The surface that this binder covers is a mixed one: part of a helix, two neighboring strands and one loop residue, offering oily side chains with several negatively charged ones set among them. It belongs to KhpA, a small RNA-binding protein of the KH-domain family, here from an unclassified member of the Candidatus Dependentiae. Everything said here about structure and binding comes from computer prediction; nothing has been measured.

The target chain reads: MIKDLVEYTIKKIVEEPEKVSVIETQEGKRIVLEVRVASVDVGKVIGKEGRTIKALRNMVSALSEKDSEFLLDVVEAK

The binder is a nanobody, a single antibody domain that usually grips its target with three loops, CDR1, CDR2 and CDR3. Its residues are numbered sequentially along the chain. The starting nanobody reads: QVQLAESGGGLVQAGGSLRLSCAASGRDSIPLAMGWFRQAPGKERDFVAGIRVISGRTYYADSVKGRFTITRDNYKNTLYLQMDSLKPEDTAVYYCKGKYYDTNPKRVYDVWGQGTLVTVSS

Predicted starting complex, target first:
Amino acid sequence: MIKDLVEYTIKKIVEEPEKVSVIETQEGKRIVLEVRVASVDVGKVIGKEGRTIKALRNMVSALSEKDSEFLLDVVEAK
Amino acid sequence: QVQLAESGGGLVQAGGSLRLSCAASGRDSIPLAMGWFRQAPGKERDFVAGIRVISGRTYYADSVKGRFTITRDNYKNTLYLQMDSLKPEDTAVYYCKGKYYDTNPKRVYDVWGQGTLVTVSS
């Protein structure tokens, strides 16, 4: 699943992998992947000038089915 | 730390429209989420509308769905609330809220504006 690949990838780049989760929610024709990470790791998911989150979005887009729309969010885990 | 300043409040007749603005200034911080809240006299501060900046997802309280529209201009660092079909029960002080990420120190934090009064007369 795309969700699992995103979660695996994020866990490899963060300081607190045990706090990483990816929540998938269907919103009409859109699928939202909510990436939850520790506060200290929010910047690692976004990356300098947004480069990391853009790369994740591109990977998800390349793996998604035709006519599927995926959205990525980054939030602080509690 | 980021500072938020609301503008655009005022007196308007029921059925009318207003557009609220919230300008962000200060240090460069990464916006994660922004929203509007309101507080009527004698009541608690209630959620009105929000936007997740990275995804662009928007959220609305049931009482304003179809009447209010939240948008954000990334270039100007300005949040907007277009309020149409206004009702007397929309009378309140409207507050802008932002959730930001900094790198030094690495943290997520919330910022509130000072509020702008909207009065809707019947």

How does this first lead hold on? From CDR1, Ile30 touches the target's Ile46 and Leu32 touches its Val42. From CDR2, Arg52 forms a salt bridge with the target's Glu34, Arg57 pairs with Glu27 and Asp73, Ser55 hydrogen-bonds to Asp73, and Ile54 lies against Ile46 and Val74. From CDR3, Tyr101 sits on Val42 and Gly43, Lys106 pairs with Glu15, and Val108 meets Ser39 and Glu76. Which of these can change?

Suppose we begin away from the contacts, with Lys99Ser in CDR3. Does a residue that doesn't touch the target matter? Predicted binding is reduced, and the current lead stays. Neither lysine nor serine has a steady target contact here. What disappears is the salt bridge between the binder's Lys106 and the target's Glu15. That loss may contribute, but the contacts don't show how position 99 causes it.

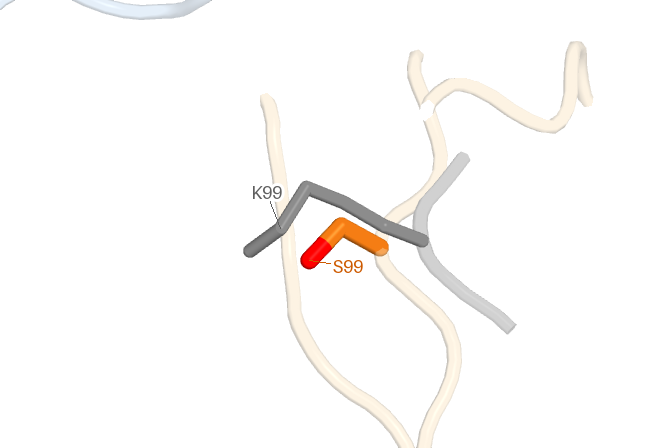
Lys99Ser in the binder, with the old side chain gray and the new one orange; no target residue, which would be blue, is close enough to be drawn. Dashes in these pictures mark polar contacts in a single prediction; some don't hold up in repeat predictions, and the text doesn't count them.

What if two CDR2 residues change together, Arg52Tyr + Ser55Asn? Predicted binding is sharply reduced, so this mutant is dropped. In the lead, Arg52 pairs with the target's Glu34 and rests on Asp73, while Ser55 hydrogen-bonds to Asp73. With both replacements, the model finds no reliable placement. Tyrosine can't supply arginine's positive charge beside those acids, a likely part of the problem, though the two changes can't be separated.

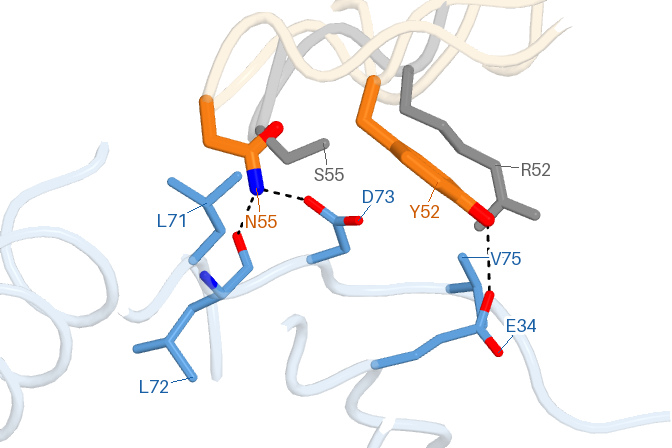
Arg52Tyr and Ser55Asn in the binder, near the target's Glu34, Leu71, Leu72, Asp73 and Val75.

Can the interface do with a smaller oily residue in CDR1 and an aromatic one in CDR2? That is Leu32Val + Arg57Phe, and the predicted effect is strongly negative. The lead is kept. Leu32 had touched the target's Val42; Arg57 had paired with Glu27 and Asp73 while also covering Val32 and Leu71. The mutant has no dependable predicted interface. Phenylalanine may suit the oily neighbors, but it leaves two acids without their charged partner. How much Leu32Val adds is unknown.

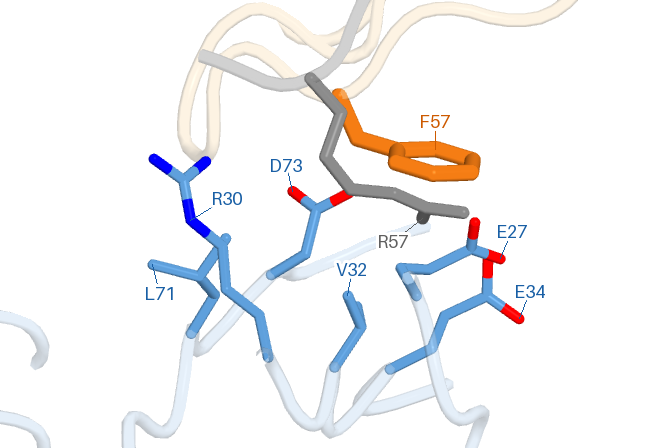
Arg57Phe in the binder, near the target's Glu27, Arg30, Val32, Glu34, Leu71 and Asp73.

Now a single replacement in CDR3: how much depends on Tyr101, if it becomes serine? A great deal, it seems, since predicted binding falls steeply for Tyr101Ser and the lead remains. The tyrosine lies on the target's Val42 and Gly43, and its side chain hydrogen-bonds to the backbone of Gly43. With serine, the modelled complex loses its definition. Serine is probably too small to cover the same surface.

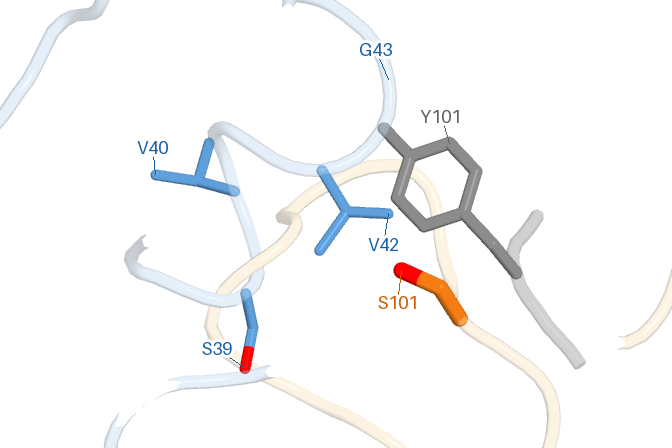
Tyr101Ser laid onto the earlier design's pose, near the target's Ser39, Val40, Val42 and Gly43.

Would a gentler pair do, Ile30Leu in CDR1 + Arg52Asn in CDR2? No: predicted binding is again much reduced, and the pair is not carried forward. Ile30 had touched the target's Ile46, and Arg52 had paired with Glu34 and rested on Asp73. The mutant gives no trustworthy arrangement. Asparagine is polar but uncharged, so it can't replace the salt bridge; this may weigh more than exchanging one oily residue for another, but the pair doesn't prove it.

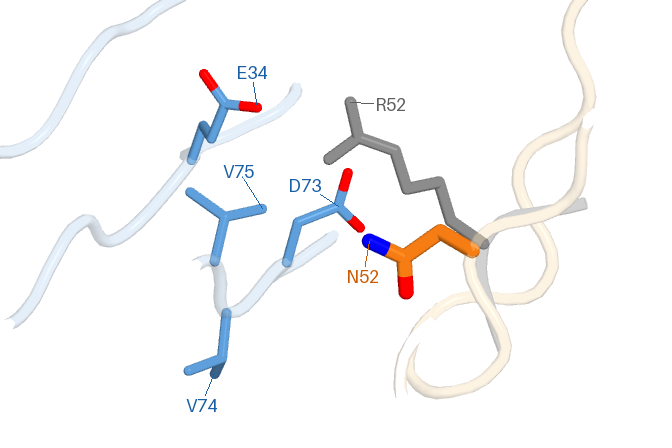
Arg52Asn in the binder, near the target's Glu34, Asp73, Val74 and Val75.

What happens with Pro31Val in CDR1 + Lys106Arg in CDR3, the second exchanging one positive charge for another? Predicted binding is improved, and this mutant becomes the current lead. Position 31 has no steady target contact before or after. Arg106 keeps the salt bridge to the target's Glu15 and adds contact with Val40, including a side-chain hydrogen bond to its backbone, though it also sits near the like-charged Lys44. Elsewhere, Arg52 gains a salt bridge with Asp73, and Tyr101 loses its hydrogen bond to Gly43. Arginine's larger, still positive side chain plausibly helps, but the share owed to Pro31Val is unresolved.

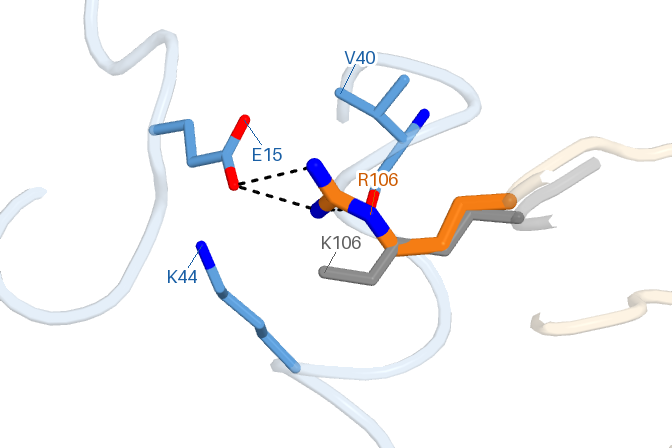
Lys106Arg in the binder, near the target's Glu15, Val40 and Lys44.

Position 57 comes up again, this time alone: can tyrosine stand in for arginine, as Arg57Tyr? Not fully; predicted binding is reduced and the lead holds. Arg57 pairs with the target's Glu27 and Asp73 and covers Val32 and Leu71. Tyr57 still hydrogen-bonds to Glu27 and touches Arg30 and Leu71, and Tyr101 even regains its hydrogen bond to Gly43. The likely cost is the lost positive charge between two acids.

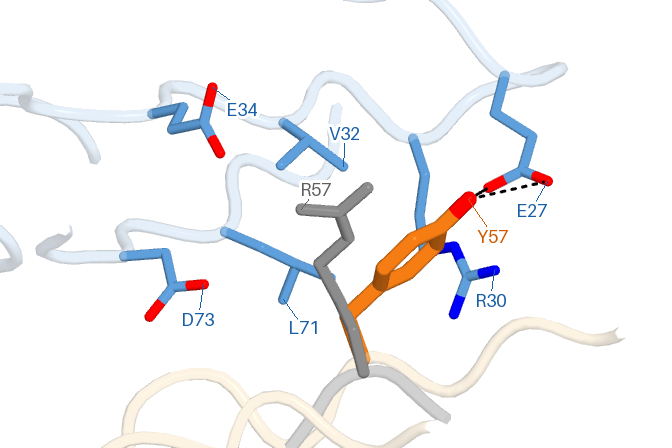
Arg57Tyr in the binder, near the target's Glu27, Arg30, Val32, Glu34, Leu71 and Asp73.

If serine is too small at position 101, is an oily side chain enough? In the Tyr101Ile mutant, predicted binding drops sharply, so tyrosine stays. Its contacts in the lead are with the target's Val42 and Gly43, and with isoleucine the model can no longer place the binder with confidence. Isoleucine is oily but lacks an aromatic ring, which suggests that the broad, flat ring matters here.

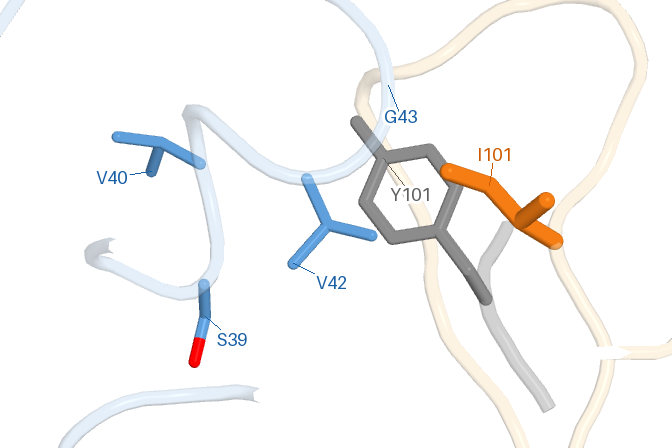
Tyr101Ile laid onto the earlier design's pose, near the target's Ser39, Val40, Val42 and Gly43.

In CDR2, what does Ser55Leu do, giving up a polar side chain for an oily one? The predicted effect is positive, and the mutant is the new lead. Ser55 had hydrogen-bonded to the target's Asp73 and rested on it. Leu55 instead covers Val32, Leu71, Leu72 and Asp73. Nearby contacts shift too: Val108 gains a backbone hydrogen bond to Ser39 and contact with Val42, while Arg52, Ile54 and Arg57 each lose a contact, and Arg57 now lies near the like-charged Arg30. The new oily contact probably outweighs these losses.

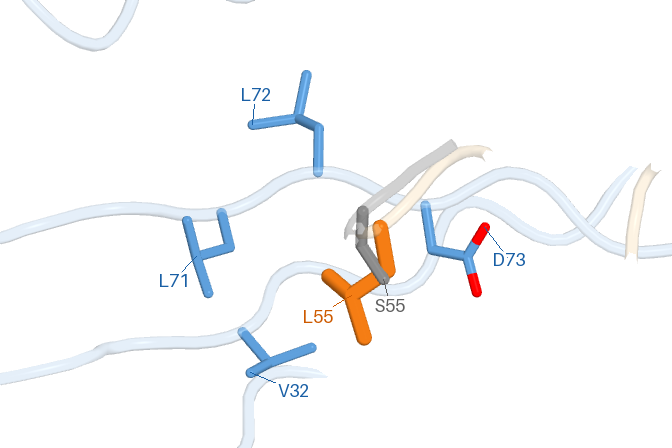
Ser55Leu in the binder, near the target's Val32, Leu71, Leu72 and Asp73.

Does more bulk help in the other oily spots, with Leu32Trp in CDR1 + Val108Tyr in CDR3? Far from it: predicted binding is heavily reduced, and the lead is unchanged. Leu32 touches the target's Val42, while Val108 touches Val42 and Glu76 and hydrogen-bonds through its backbone to Ser39. In the mutant, no contact can be assigned reliably. Both new side chains are much larger and may not fit, but which one does the harm is unknown.

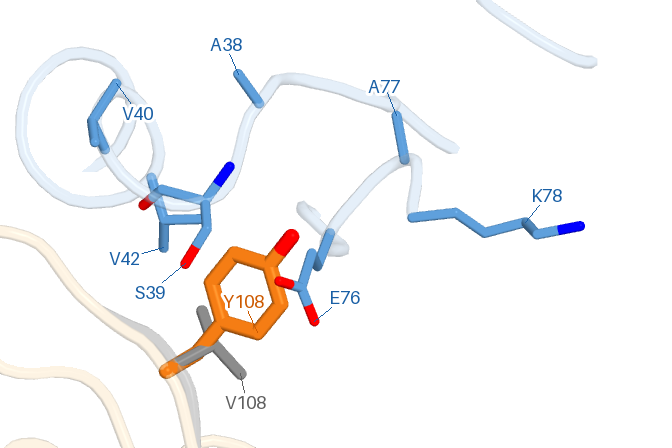
Val108Tyr laid onto the earlier design's pose, near the target's Ala38, Ser39, Val40, Val42, Glu76, Ala77 and Lys78.

What of two replacements out of the target's reach, Met34Leu in CDR1 + Pro105Ala in CDR3? Predicted binding is improved, and both are carried forward. Neither position has a steady target contact before or after. The one recorded change is that the binder's Ile30 again touches the target's Ile46. The contacts don't really explain the gain, nor do they divide it between the two replacements.

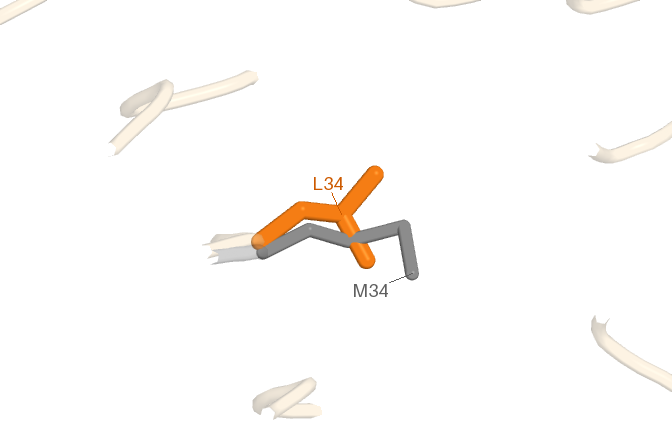
Met34Leu in the binder; no target residue is close enough to be drawn.

Is leucine at position 55 still useful in this new setting? Leu55Ser puts the question directly, and its predicted effect is negative, so leucine stays. The serine recovers hydrogen bonds to the target's Asp73, through both backbone and side chain, but gives up Val32, Leu71 and Leu72. Arg52, Ile54 and Arg57 each regain a contact, while Tyr59 loses its hydrogen bond to Glu27. As before, covering the oily patch appears to be worth more than the polar link.

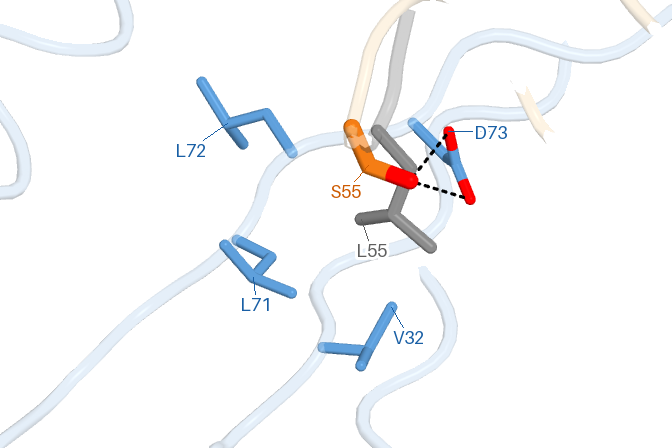
Leu55Ser in the binder, near the target's Val32, Leu71, Leu72 and Asp73.

Suppose two anchors change at once, Arg57Pro in CDR2 + Tyr101Glu in CDR3. How does the mutant fare? Predicted binding collapses, and the lead stands. Arg57 now pairs with the target's Glu27 and touches Leu71; Tyr101 covers Val42 and Gly43. After the change, the model offers no confident interface. One replacement removes a positive charge beside an acid and the other sets a negative charge on an oily contact, so either could be at fault.

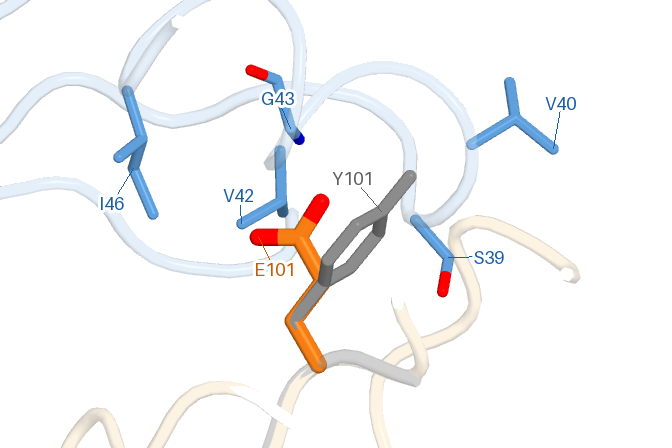
Tyr101Glu laid onto the earlier design's pose, near the target's Ser39, Val40, Val42, Gly43 and Ile46.

What if both tyrosines are trimmed, with Tyr59Phe in CDR2 + Tyr101Ala in CDR3? Predicted binding is reduced, though less severely, and the mutant is set aside. Tyr59 had hydrogen-bonded to the target's Glu27; Phe59, lacking the hydroxyl, has no steady contact. Ala101 still reaches Val42 but not Gly43. Arg106 also loses its hydrogen bond to Val40, and Val108 its bond to Ser39. Less polarity at 59 and less size at 101 both fit the result, in unknown proportions.

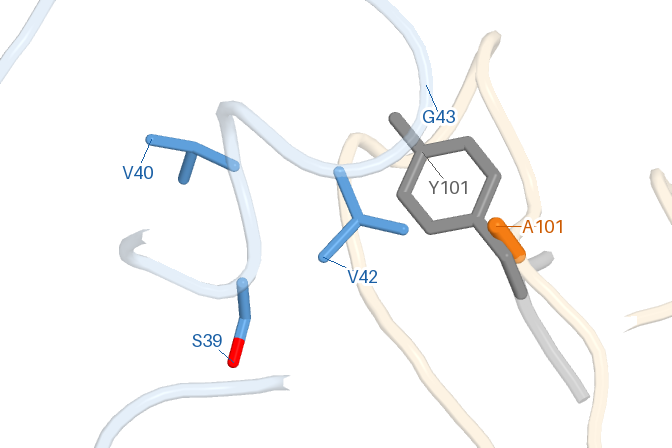
Tyr101Ala in the binder, near the target's Ser39, Val40, Val42 and Gly43.

Could a larger aromatic at 59 make up for an acid at 101, as Tyr59Trp + Tyr101Glu? It doesn't: predicted binding is very much reduced, and the lead is retained. The contacts at stake are those of Tyr59 with the target's Glu27 and of Tyr101 with Val42 and Gly43, and none is reliably kept. Glutamate's charge is a poor match for the oily Val42, a plausible cause, but Tyr59Trp has not been tested by itself.

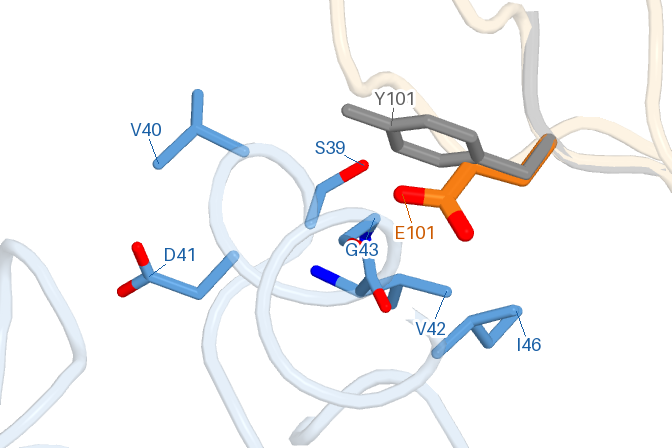
Tyr101Glu laid onto the earlier design's pose, near the target's Ser39, Val40, Asp41, Val42, Gly43 and Ile46.

What does reversing the charge at position 106 do, with Arg106Asp alone? The predicted effect is negative, and arginine remains. Asp106 still touches the target's Val40, but the salt bridge to Glu15 and the hydrogen bond to Val40's backbone are gone. The nearness to Lys44 is no longer a clash of like charges, yet that brings no net gain. A negative side chain near Glu15 is probably the wrong partner.

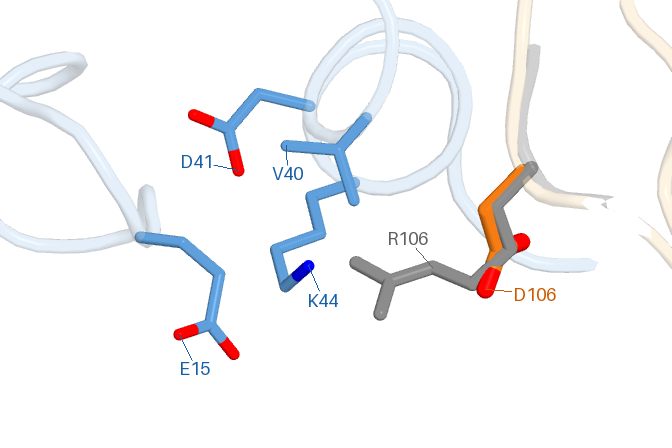
Arg106Asp in the binder, near the target's Glu15, Val40, Asp41 and Lys44.

And if the CDR3 contacts become small and neutral, as Tyr101Ser + Arg106Gln? Predicted binding is strongly reduced, and nothing is carried forward. Ser101 makes only marginal contact with the target's Val42 and Gly43; Gln106 keeps Val40 but loses the salt bridge to Glu15. Contacts from Arg57, Tyr59 and Val108 also go. Lost size at 101 and lost charge at 106 may both count, and the pair doesn't rank them.

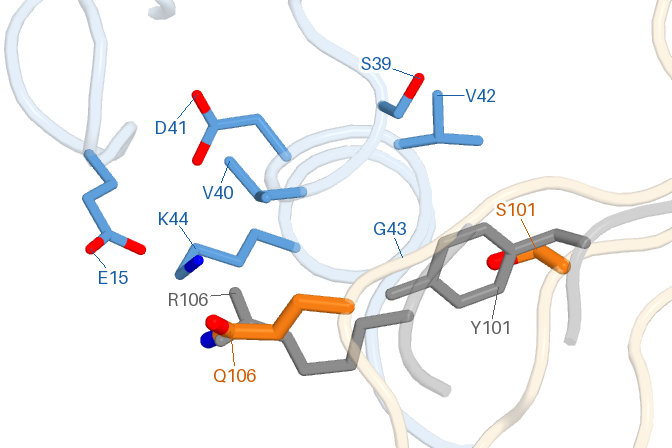
Tyr101Ser and Arg106Gln in the binder, near the target's Glu15, Ser39, Val40, Asp41, Val42, Gly43 and Lys44.

Can position 55 take an aromatic while 106 turns oily, in Leu55Tyr + Arg106Leu? Predicted binding is again far lower, so the lead keeps both residues. Leu55 covers the target's Val32, Leu71, Leu72 and Asp73, and Arg106 pairs with Glu15 and touches Val40. The mutant has no firm modelled interface to compare. Leucine at 106 can't form a salt bridge, a likely cost, but the effect of Leu55Tyr is not isolated.

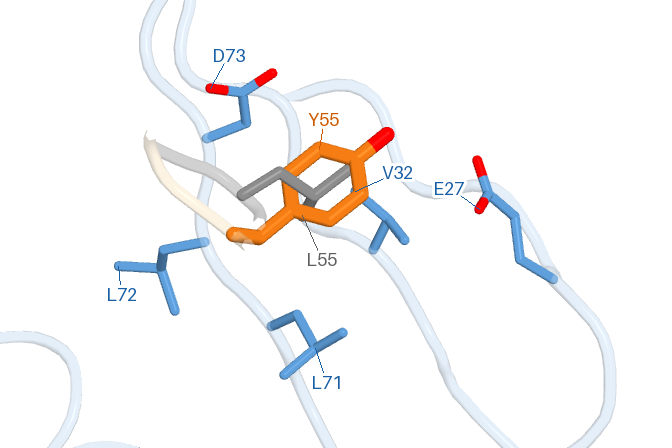
Leu55Tyr in the binder, near the target's Glu27, Val32, Leu71, Leu72 and Asp73.

One aromatic for another, then: what does Tyr101Trp do? Predicted binding is essentially unchanged, so the current lead stays. Trp101 still covers the target's Val42 and Gly43, and its side chain adds a hydrogen bond to the backbone of Ser39. Meanwhile Ile54 gains contact with Ile46 as Ile30 loses it. Both residues offer a large aromatic surface, which probably explains why the exchange is tolerated.

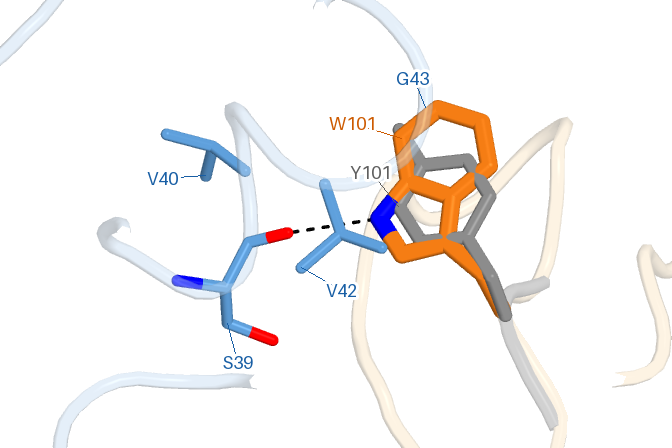
Tyr101Trp in the binder, near the target's Ser39, Val40, Val42 and Gly43.

Where does this leave us? The best design carries Pro31Val, Met34Leu, Ser55Leu, Pro105Ala and Lys106Arg, and its predicted binding is greatly improved over the starting nanobody. Its sequence reads: QVQLAESGGGLVQAGGSLRLSCAASGRDSIVLALGWFRQAPGKERDFVAGIRVILGRTYYADSVKGRFTITRDNYKNTLYLQMDSLKPEDTAVYYCKGKYYDTNARRVYDVWGQGTLVTVSS

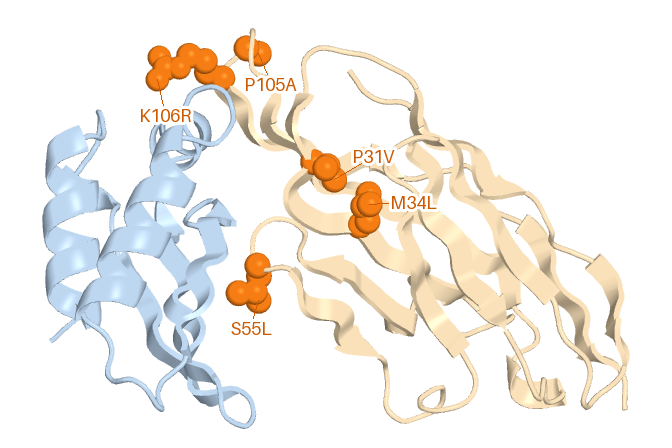
The whole complex, with the target pale blue, the binder pale orange and the side chains that differ from the start shown as orange spheres.

So what does this target want from a binder? The predictions favor a large aromatic at position 101, over the target's Val42 and Gly43: tyrosine and tryptophan do about equally well, while serine and isoleucine each fail alone. They favor leucine over serine at 55, in both directions of the exchange, to cover Val32, Leu71 and Leu72. They favor arginine at 57, near Glu27, where tyrosine alone is worse, and a positive charge at 106, facing Glu15, where aspartate alone is worse.

Other advice is less certain. Keeping arginine at 52, opposite Glu34 and Asp73, looks sensible, but its replacements were tested only in company. The same holds for Tyr59 beside Glu27, and for the oily residues Ile30, Leu32 and Val108. Lys99 is best kept, and the changes at 31, 34 and 105 came with gains, though direct contacts explain none of this. What the predictions advise against is losing positive charge opposite the target's acids, or shrinking the aromatic at 101; an acid there also looks risky, though it was never tried alone.